Substitutions in a minibinder against a streptococcal DUF1934 protein

The target was a DUF1934 domain-containing protein from Streptococcus.

Target sequence: MKLQLTNHIRFGDETEIIQEIHDCEWREKGGYQYLIYQNTDKEKVVIKYNETELTMSRFSNPQSIMKFFAGKKVLIALPTPMGVQQFLTDTSHYHLDCSCQKLDLHYHLLQAQTEMLFASYHLELSWD

Starting binder sequence: GWRIAAFVAGKMSKEEAEETVEELEEEAEELKEKEGDPKLEFKVSLKYDEDKNAAIAVLFRRR

Predicted complex (target, then binder):
């Protein structure tokens, strides 16, 4: 099974498109679905999702966990070169199409203390 | 594309934000010297919010 991730990233006036294709495993347990793959740095990544939420866990050192709820702000802590920093994910669009095996996720990453916009993301997942 | 090499974010005055940009530009010059790669480019971006007295300053790099 192949997973394609396409991410349109905006930092201020700069935009970047990152596209990745990985071999993945798909699993279902307890009302959630899982996509499990290894990234280009050979780190395990687990995407846990359902109709309204998604958690992306990257098993790096230290671990990186991003969590999203449709239409809500969620506090997360991410490792950065300057240490662990707190952000909010502010999810404006979340669409899961089970029949097409696609998931679209649009979110802002906000600095947690000030809620200033750090970056904006349009993430598209496709697996088959 | 551009990648984040460093950033400073939080509550600060406009003067502190401008000083932070200068510090990031100095860091960029130090990194250019250490790496010695003539294709390595740096860029500093600043967002300042006067109502919040807060800023995000980002040092970007690319090859």
């Amino acid at each position: 099974m192949k997973l394609q991730l396409t991410n349109h990233i905006r930092f201020g006036d700069e935009t970047e498109i990152i596209q990745e294709i990985h071999d993945c495993e798909w699993r279902e347990k307890g009302g959630y679905q899982y996509l499990i793959y290894q990234n280009t740095d050979k780190e395990k990544v687990v995407i846990k999702y359902n109709e309204t939420e998604l958690t992306m866990s990257r098993f790096s050192n230290p671990q990186s966990i991003m969590k999203f709820f449709a239409g809500k702000k969620v506090l997360i802590a991410l490792p950065t070169p300057m240490g662990v920093q707190q952000f909010l994910t502010d999810t404006s669009h979340y669409h899961l199409d089970c029949s097409c095996q696609k998931l679209d996720l649009h979110y802002h990453l906000l600095q947690a203390q000030t809620e200033m916009l750090f970056a904006s993301y349009h993430l598209e997942l496709s697996w088959d | 594309g551009w990648r984040i090499a460093a950033f400073v974010a939080g509550k600060m005055s406009k003067e502190e934000a401008e000083e932070t940009v200068e510090e990031l530009e100095e860091e960029a010059e130090e990194l250019k010297e250490k790496e010695g790669d003539p294709k390595l480019e740096f860029k500093v971006s600043l967002k300042y919010d006067e109502d919040k007295n807060a800023a995000i300053a980002v040092l970007f790099r690319r090859r």

All structures and binding outcomes described here were computed rather than measured.

The first mutant combined F7Y and A55S. Binder F7, in strand 1, lay against target T80, M82, Q85 and F118, while A55, in strand 3, grazed target M116. The pair compromised predicted affinity. No reliable pose emerged; either added hydroxyl may have been costly to bury.

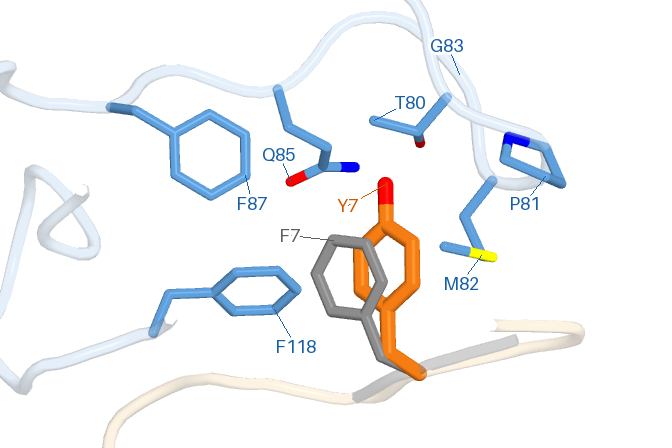
F7Y laid onto the parent pose near target M82, Q85 and F118, with the old side chain gray, the new one orange and target residues blue. In every panel, a dashed line is a polar contact in that particular model; a bond that most other predictions lack is treated as absent in the text.

A54Y replaced a strand 3 alanine that rested on target T114. This mutant was expected to bind far more weakly than the parent sequence. It could not be placed with confidence, perhaps because the site lacked room for a ring.

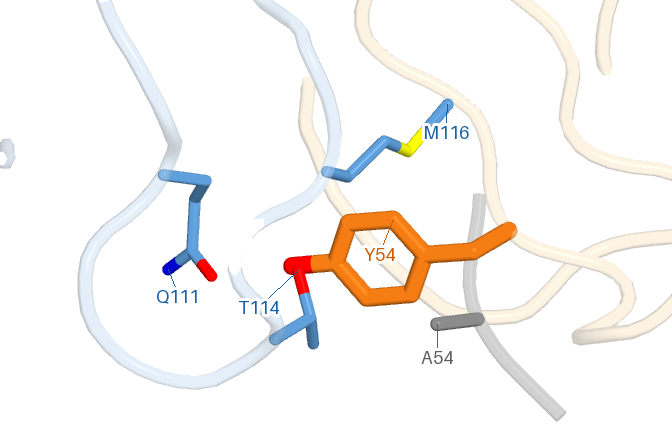
A54Y beside target Q111, T114 and M116.

W2L, A17F and I56M came together. The binder's loop residue W2 brushed target E14 and E16, A17 in helix 1 had no steady contact, and I56 in strand 3 packed against target M116 and F118. In the prediction, the set seemed to hurt binding. The pose was uncertain, and no single substitution could be blamed.

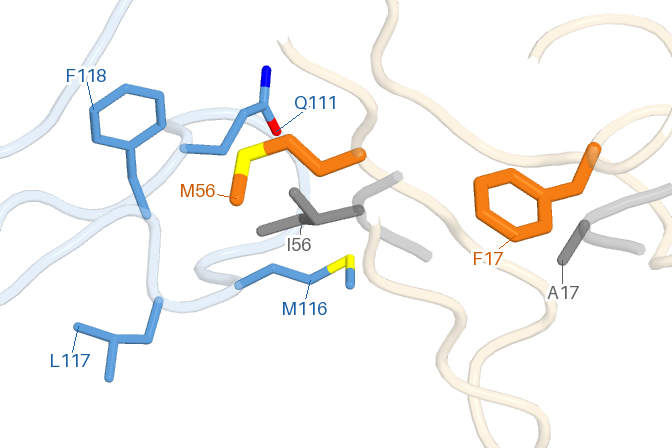
I56M and A17F, with target M116 and F118.

K47R altered a strand 2 lysine that hydrogen-bonded to the backbone of target L117. Introduced into the binder, it improved predicted affinity, and the mutant became the parent sequence. Arginine bonded to the backbones of target L117 and F118 and packed against G12, probably because its broad guanidinium group could span neighboring carbonyls.

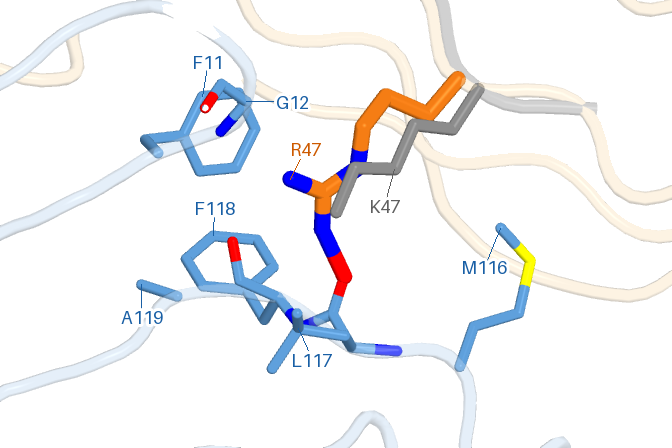
K47R beside target G12, L117 and F118.

K43A and Y48Q both fell in strand 2, where K43 formed a salt bridge with target E14 and Y48 had no lasting target partner. The mutant was predicted to bind worse and was dropped. Neither new residue held a contact, and the binder shifted, bringing its R3 near target R58. The lost bridge and this meeting of like charges plausibly contributed.

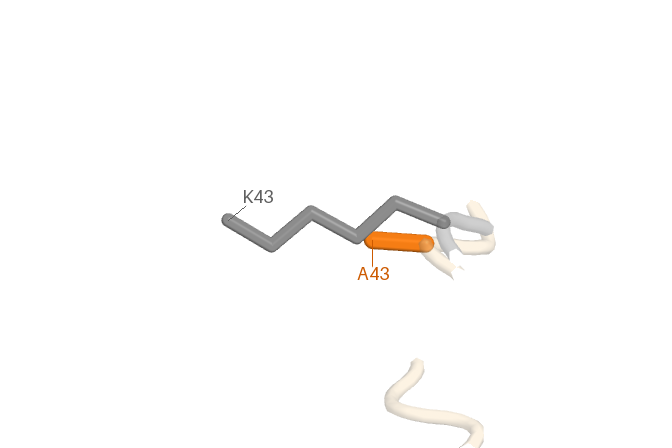
K43A, with the old binder laid onto the new pose and no target residue near enough to draw.

A9F and D49E changed a strand 1 residue lying on target Q111 and a strand 2 residue lying on target M116. Their effect on computed binding was detrimental. No dependable pose was found; phenylalanine may have crowded Q111, but it was not tested alone.

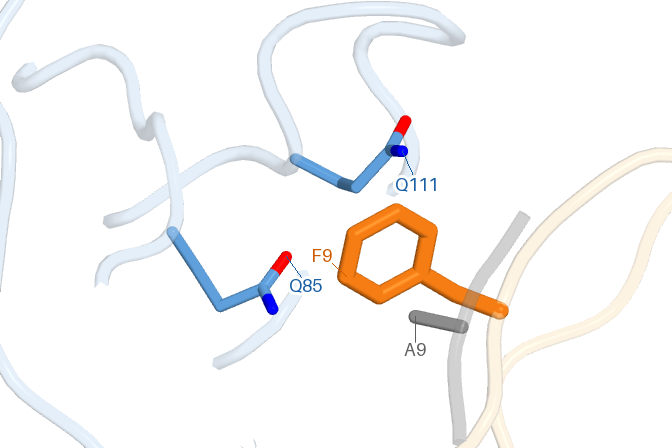
A9F beside target Q85 and Q111.

A6L, K11R and K52R followed. In strand 1, A6 and K11 skimmed target M82 and T114 respectively, while loop residue K52 hydrogen-bonded to the T114 backbone. The substitutions left predicted affinity about the same and were not retained. L6 settled against M82, R11 stayed peripheral, and R52 kept the bond while packing on T114, so closer contact brought no evident net benefit.

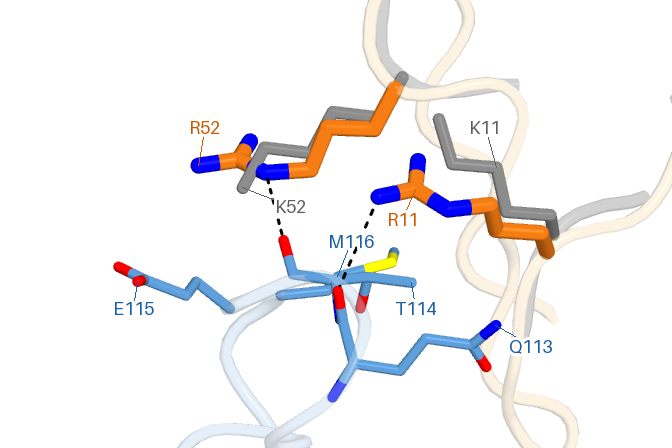
K52R and K11R near target Q113 and T114.

I56V shortened the binder side chain covering target M116 and F118. Weaker binding than that of the parent sequence was expected. The pose became unreliable, suggesting that this hydrophobic patch was sensitive to the loss of even one carbon.

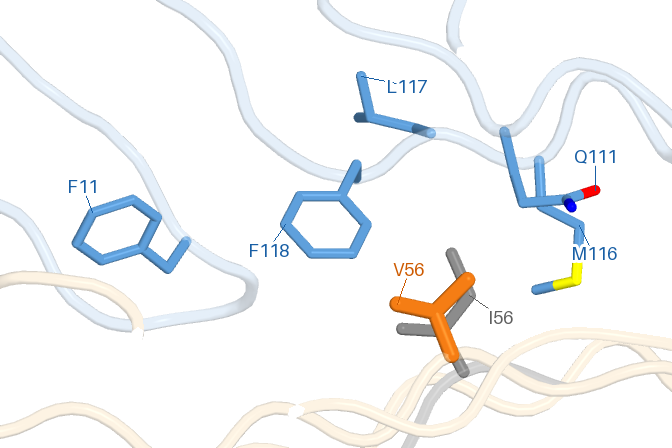
I56V beside target M116 and F118.

W2Y and I56L replaced the tryptophan loosely touching target E14 and E16 and the isoleucine over target M116 and F118. Together they appeared to help modelled binding and were carried forward. Y2 lay on target F11 and hydrogen-bonded through its backbone to E16, while L56 kept its partners and added target Q111. Binder I4 also reached target F87. Either substitution could have improved the fit.

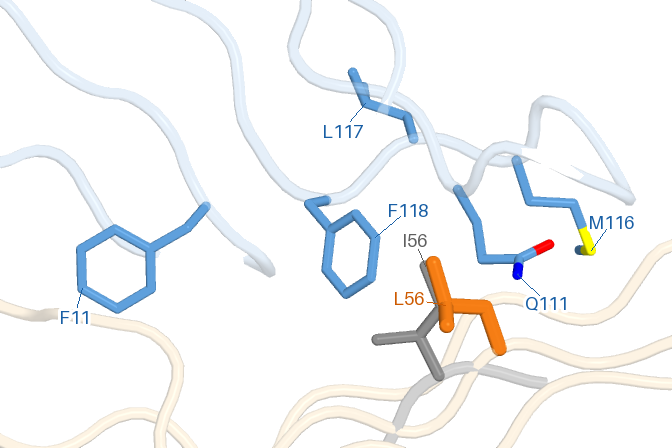
I56L among target Q111, M116 and F118.

I4M changed the strand 1 residue seated on target F87 and F118. Once introduced, it greatly reduced predicted affinity. Methionine kept both partners and added target T80, so the contacts did not explain the loss. The stiffer, β-branched isoleucine may have supported the strand better.

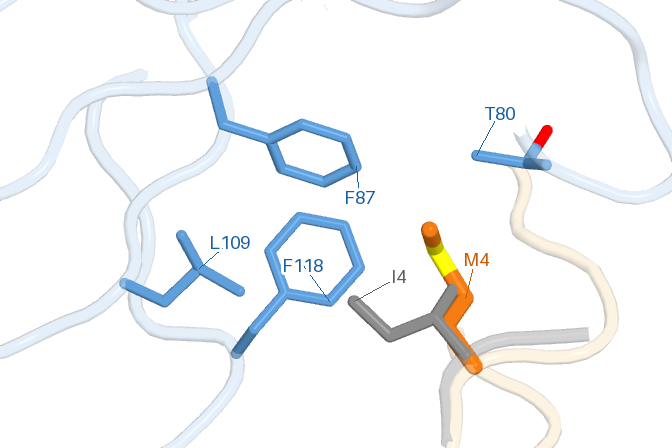
I4M beside target T80, F87 and F118.

F7L was paired with V58P. Binder F7 now touched target Q85, F87 and F118, and V58 in strand 3 also met F118. Predicted to bind far worse, the mutant was discarded. It had no trustworthy pose; proline, lacking a backbone NH, may have disrupted the sheet, though the pairing left its share unclear.

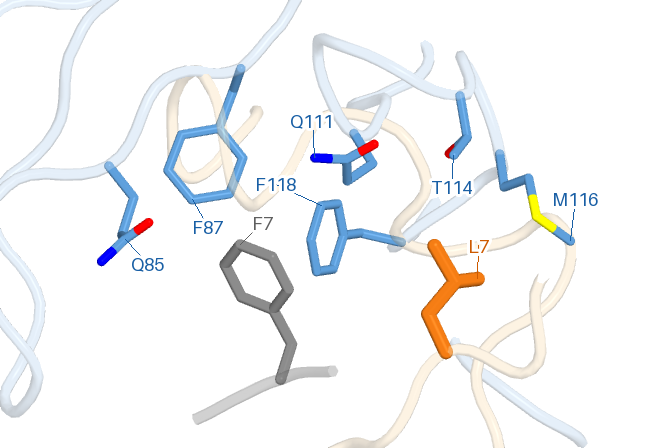
F7L laid onto the parent pose near target Q85, F87 and F118.

F7L alone removed the same ring from target Q85, F87 and F118. Its effect on computed binding was severely detrimental. Leucine retained only F87, and binder Y2 and R62 lost their bonds to target E16. The breadth of the aromatic ring was apparently needed to span this surface.

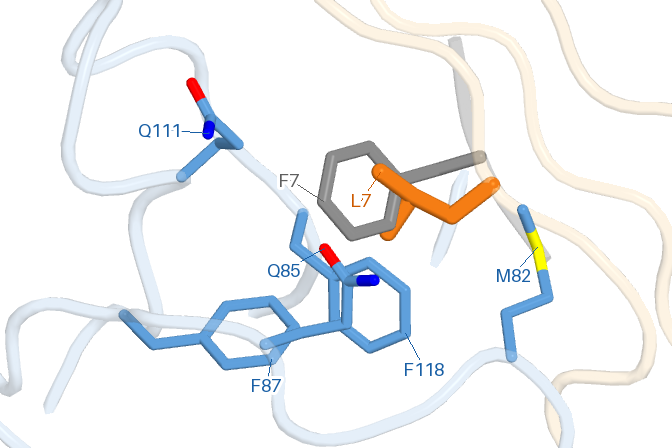
F7L beside target Q85, F87 and F118.

R3K, A55S and R62Q were combined. R3 in strand 1 sat near target R58, A55 grazed target M116, and R62 in strand 3 formed a salt bridge with target E16. The combination sharply compromised predicted affinity. No pose was secure. Glutamine's lack of charge offered one explanation, although A55S, shared with the first mutant, was also suspect.

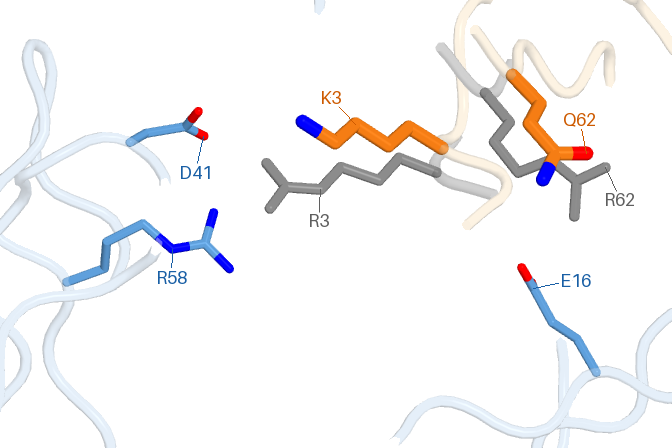
R62Q and R3K, with target E16, D41 and R58.

Y48S removed a strand 2 ring that only skimmed target M116. The mutant was expected to bind much more weakly than the parent sequence. Serine kept that faint contact, but the pose shifted, parting binder Y2 from target F11 and E16, and binder F7 from target Q85. The tyrosine may have braced the binder's own fold, which would also fit the earlier mutant containing Y48Q.

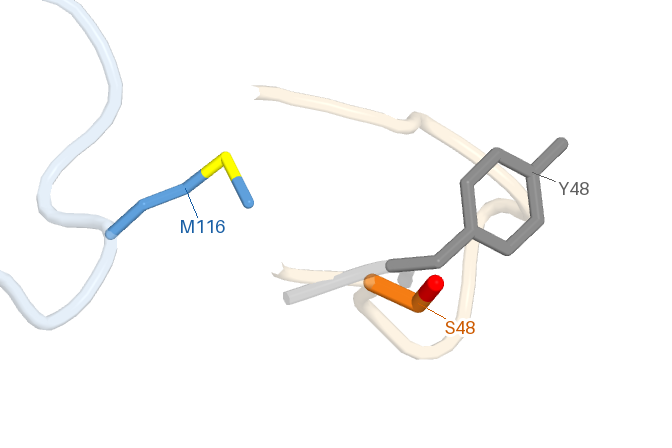
Y48S beside target M116.

Y2K replaced the loop tyrosine that rested on target F11 and bonded to E16. It seemed to hurt modelled binding badly. Lysine traded those contacts for a salt bridge with target E14, and binder I4 left target F87. An exposed ion pair was presumably poor compensation for aromatic packing.

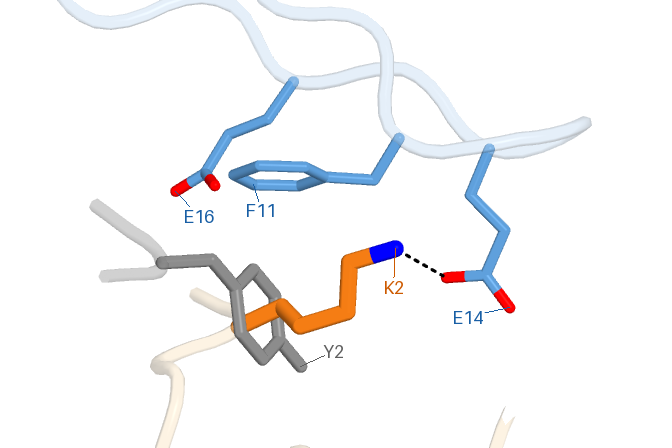
Y2K near target F11, E14 and E16.

A6Y, E27R and R47E were made together. Binder A6 lay against target M82, E27 in helix 1 had no stable target contact, and R47 packed on and hydrogen-bonded to target L117. Introduced as a set, they improved predicted affinity and entered the parent sequence. Y6 packed against M82, as did binder F7, while R27 remained unengaged and E47 only brushed target M116 and L117. Aromatic packing around methionine may have outweighed the lost bond, but the charge reversals could also have contributed.

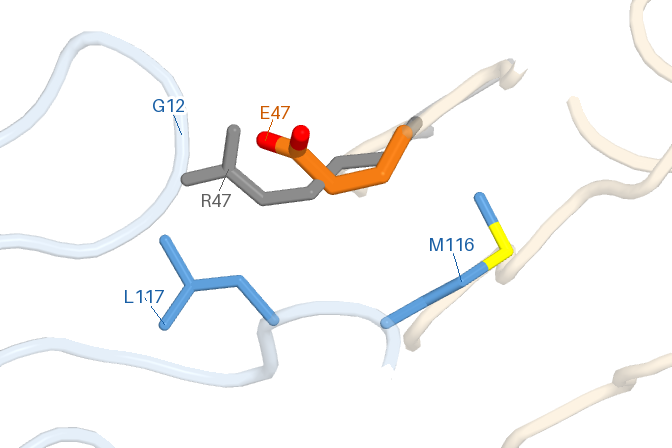
R47E near target G12, M116 and L117.

A9S, K43R and A54Y came next. Binder A9 rested on target Q111, K43 lay on target F11 and bridged to E14, and A54 lightly touched target M116. The mutant bound far worse in the prediction and was set aside. Its pose was unresolved, and suspicion fell on A54Y, which had already fared badly alone.

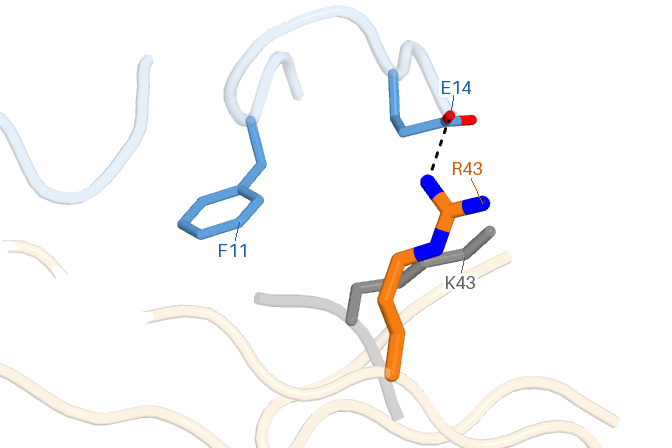
K43R beside target F11 and E14.

A9S by itself altered the alanine against target Q111. Its effect on computed binding was essentially neutral, and the parent sequence stood. Serine hydrogen-bonded to Q111, perhaps gaining only enough to repay the removal of water from its hydroxyl.

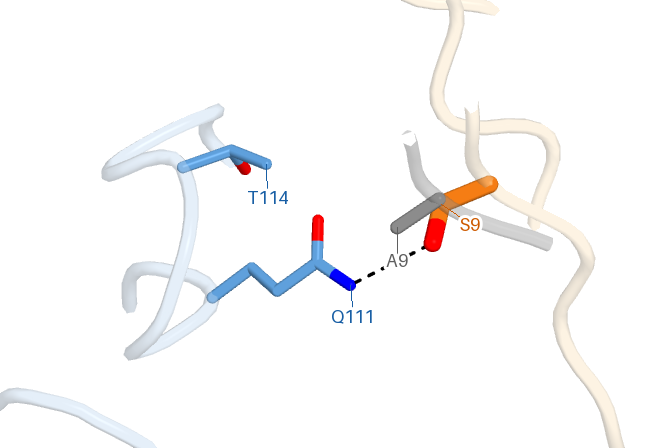
A9S beside target Q111 and T114.

K43R by itself exchanged the lysine that lay on target F11 and paired with E14. The substitution spared predicted affinity but was not adopted. Arginine preserved both packing and salt bridge, suggesting that either long cation served and further implicating A54Y in the triple mutant.

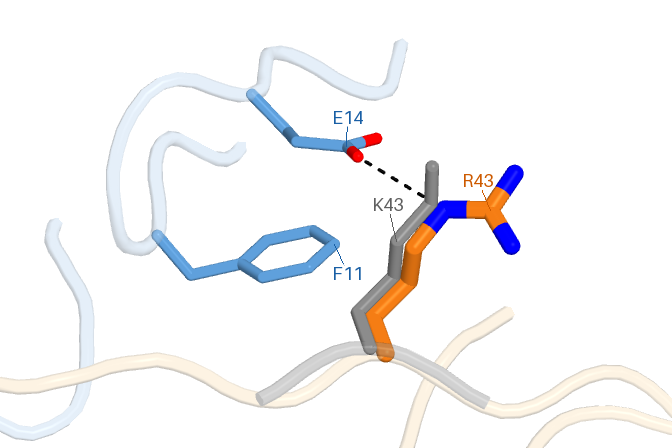
K43R with target F11 and E14.

The best design carried W2Y, A6Y, E27R, K47E (by way of arginine) and I56L. It had a confidently modelled interface and was predicted to bind far better than the starting binder.

Final binder sequence: GYRIAYFVAGKMSKEEAEETVEELEERAEELKEKEGDPKLEFKVSLEYDEDKNAALAVLFRRR

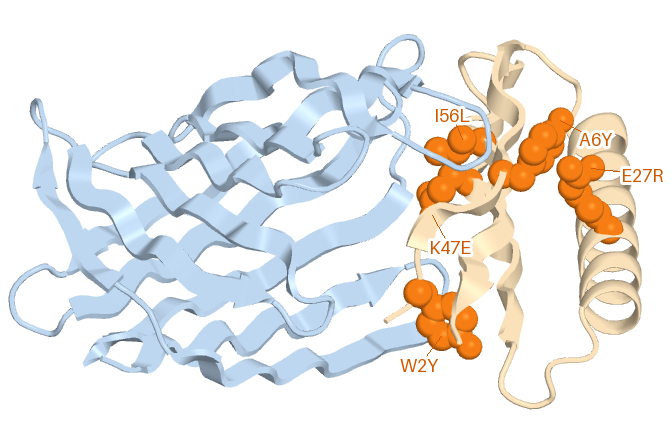
The final complex, with the target pale blue, the binder pale orange and side chains that differ from the start as orange spheres.

Overall, the predictions favored a closely fitted hydrophobic face over target F118, built from binder I4, F7, L56 and V58. Around it they favored tyrosine at binder position 2, joining F60 on target F11, and a small residue at position 9 facing target Q111. The best design also set Y6 against target M82 and the long cations K43 and R62 against target E14 and E16, although their separate contributions were not established. The predictions disfavored methionine at position 4, leucine at 7, valine at 56, lysine at 2, a bulky ring at 54 and loss of the tyrosine at 48, despite its slight contact with the target.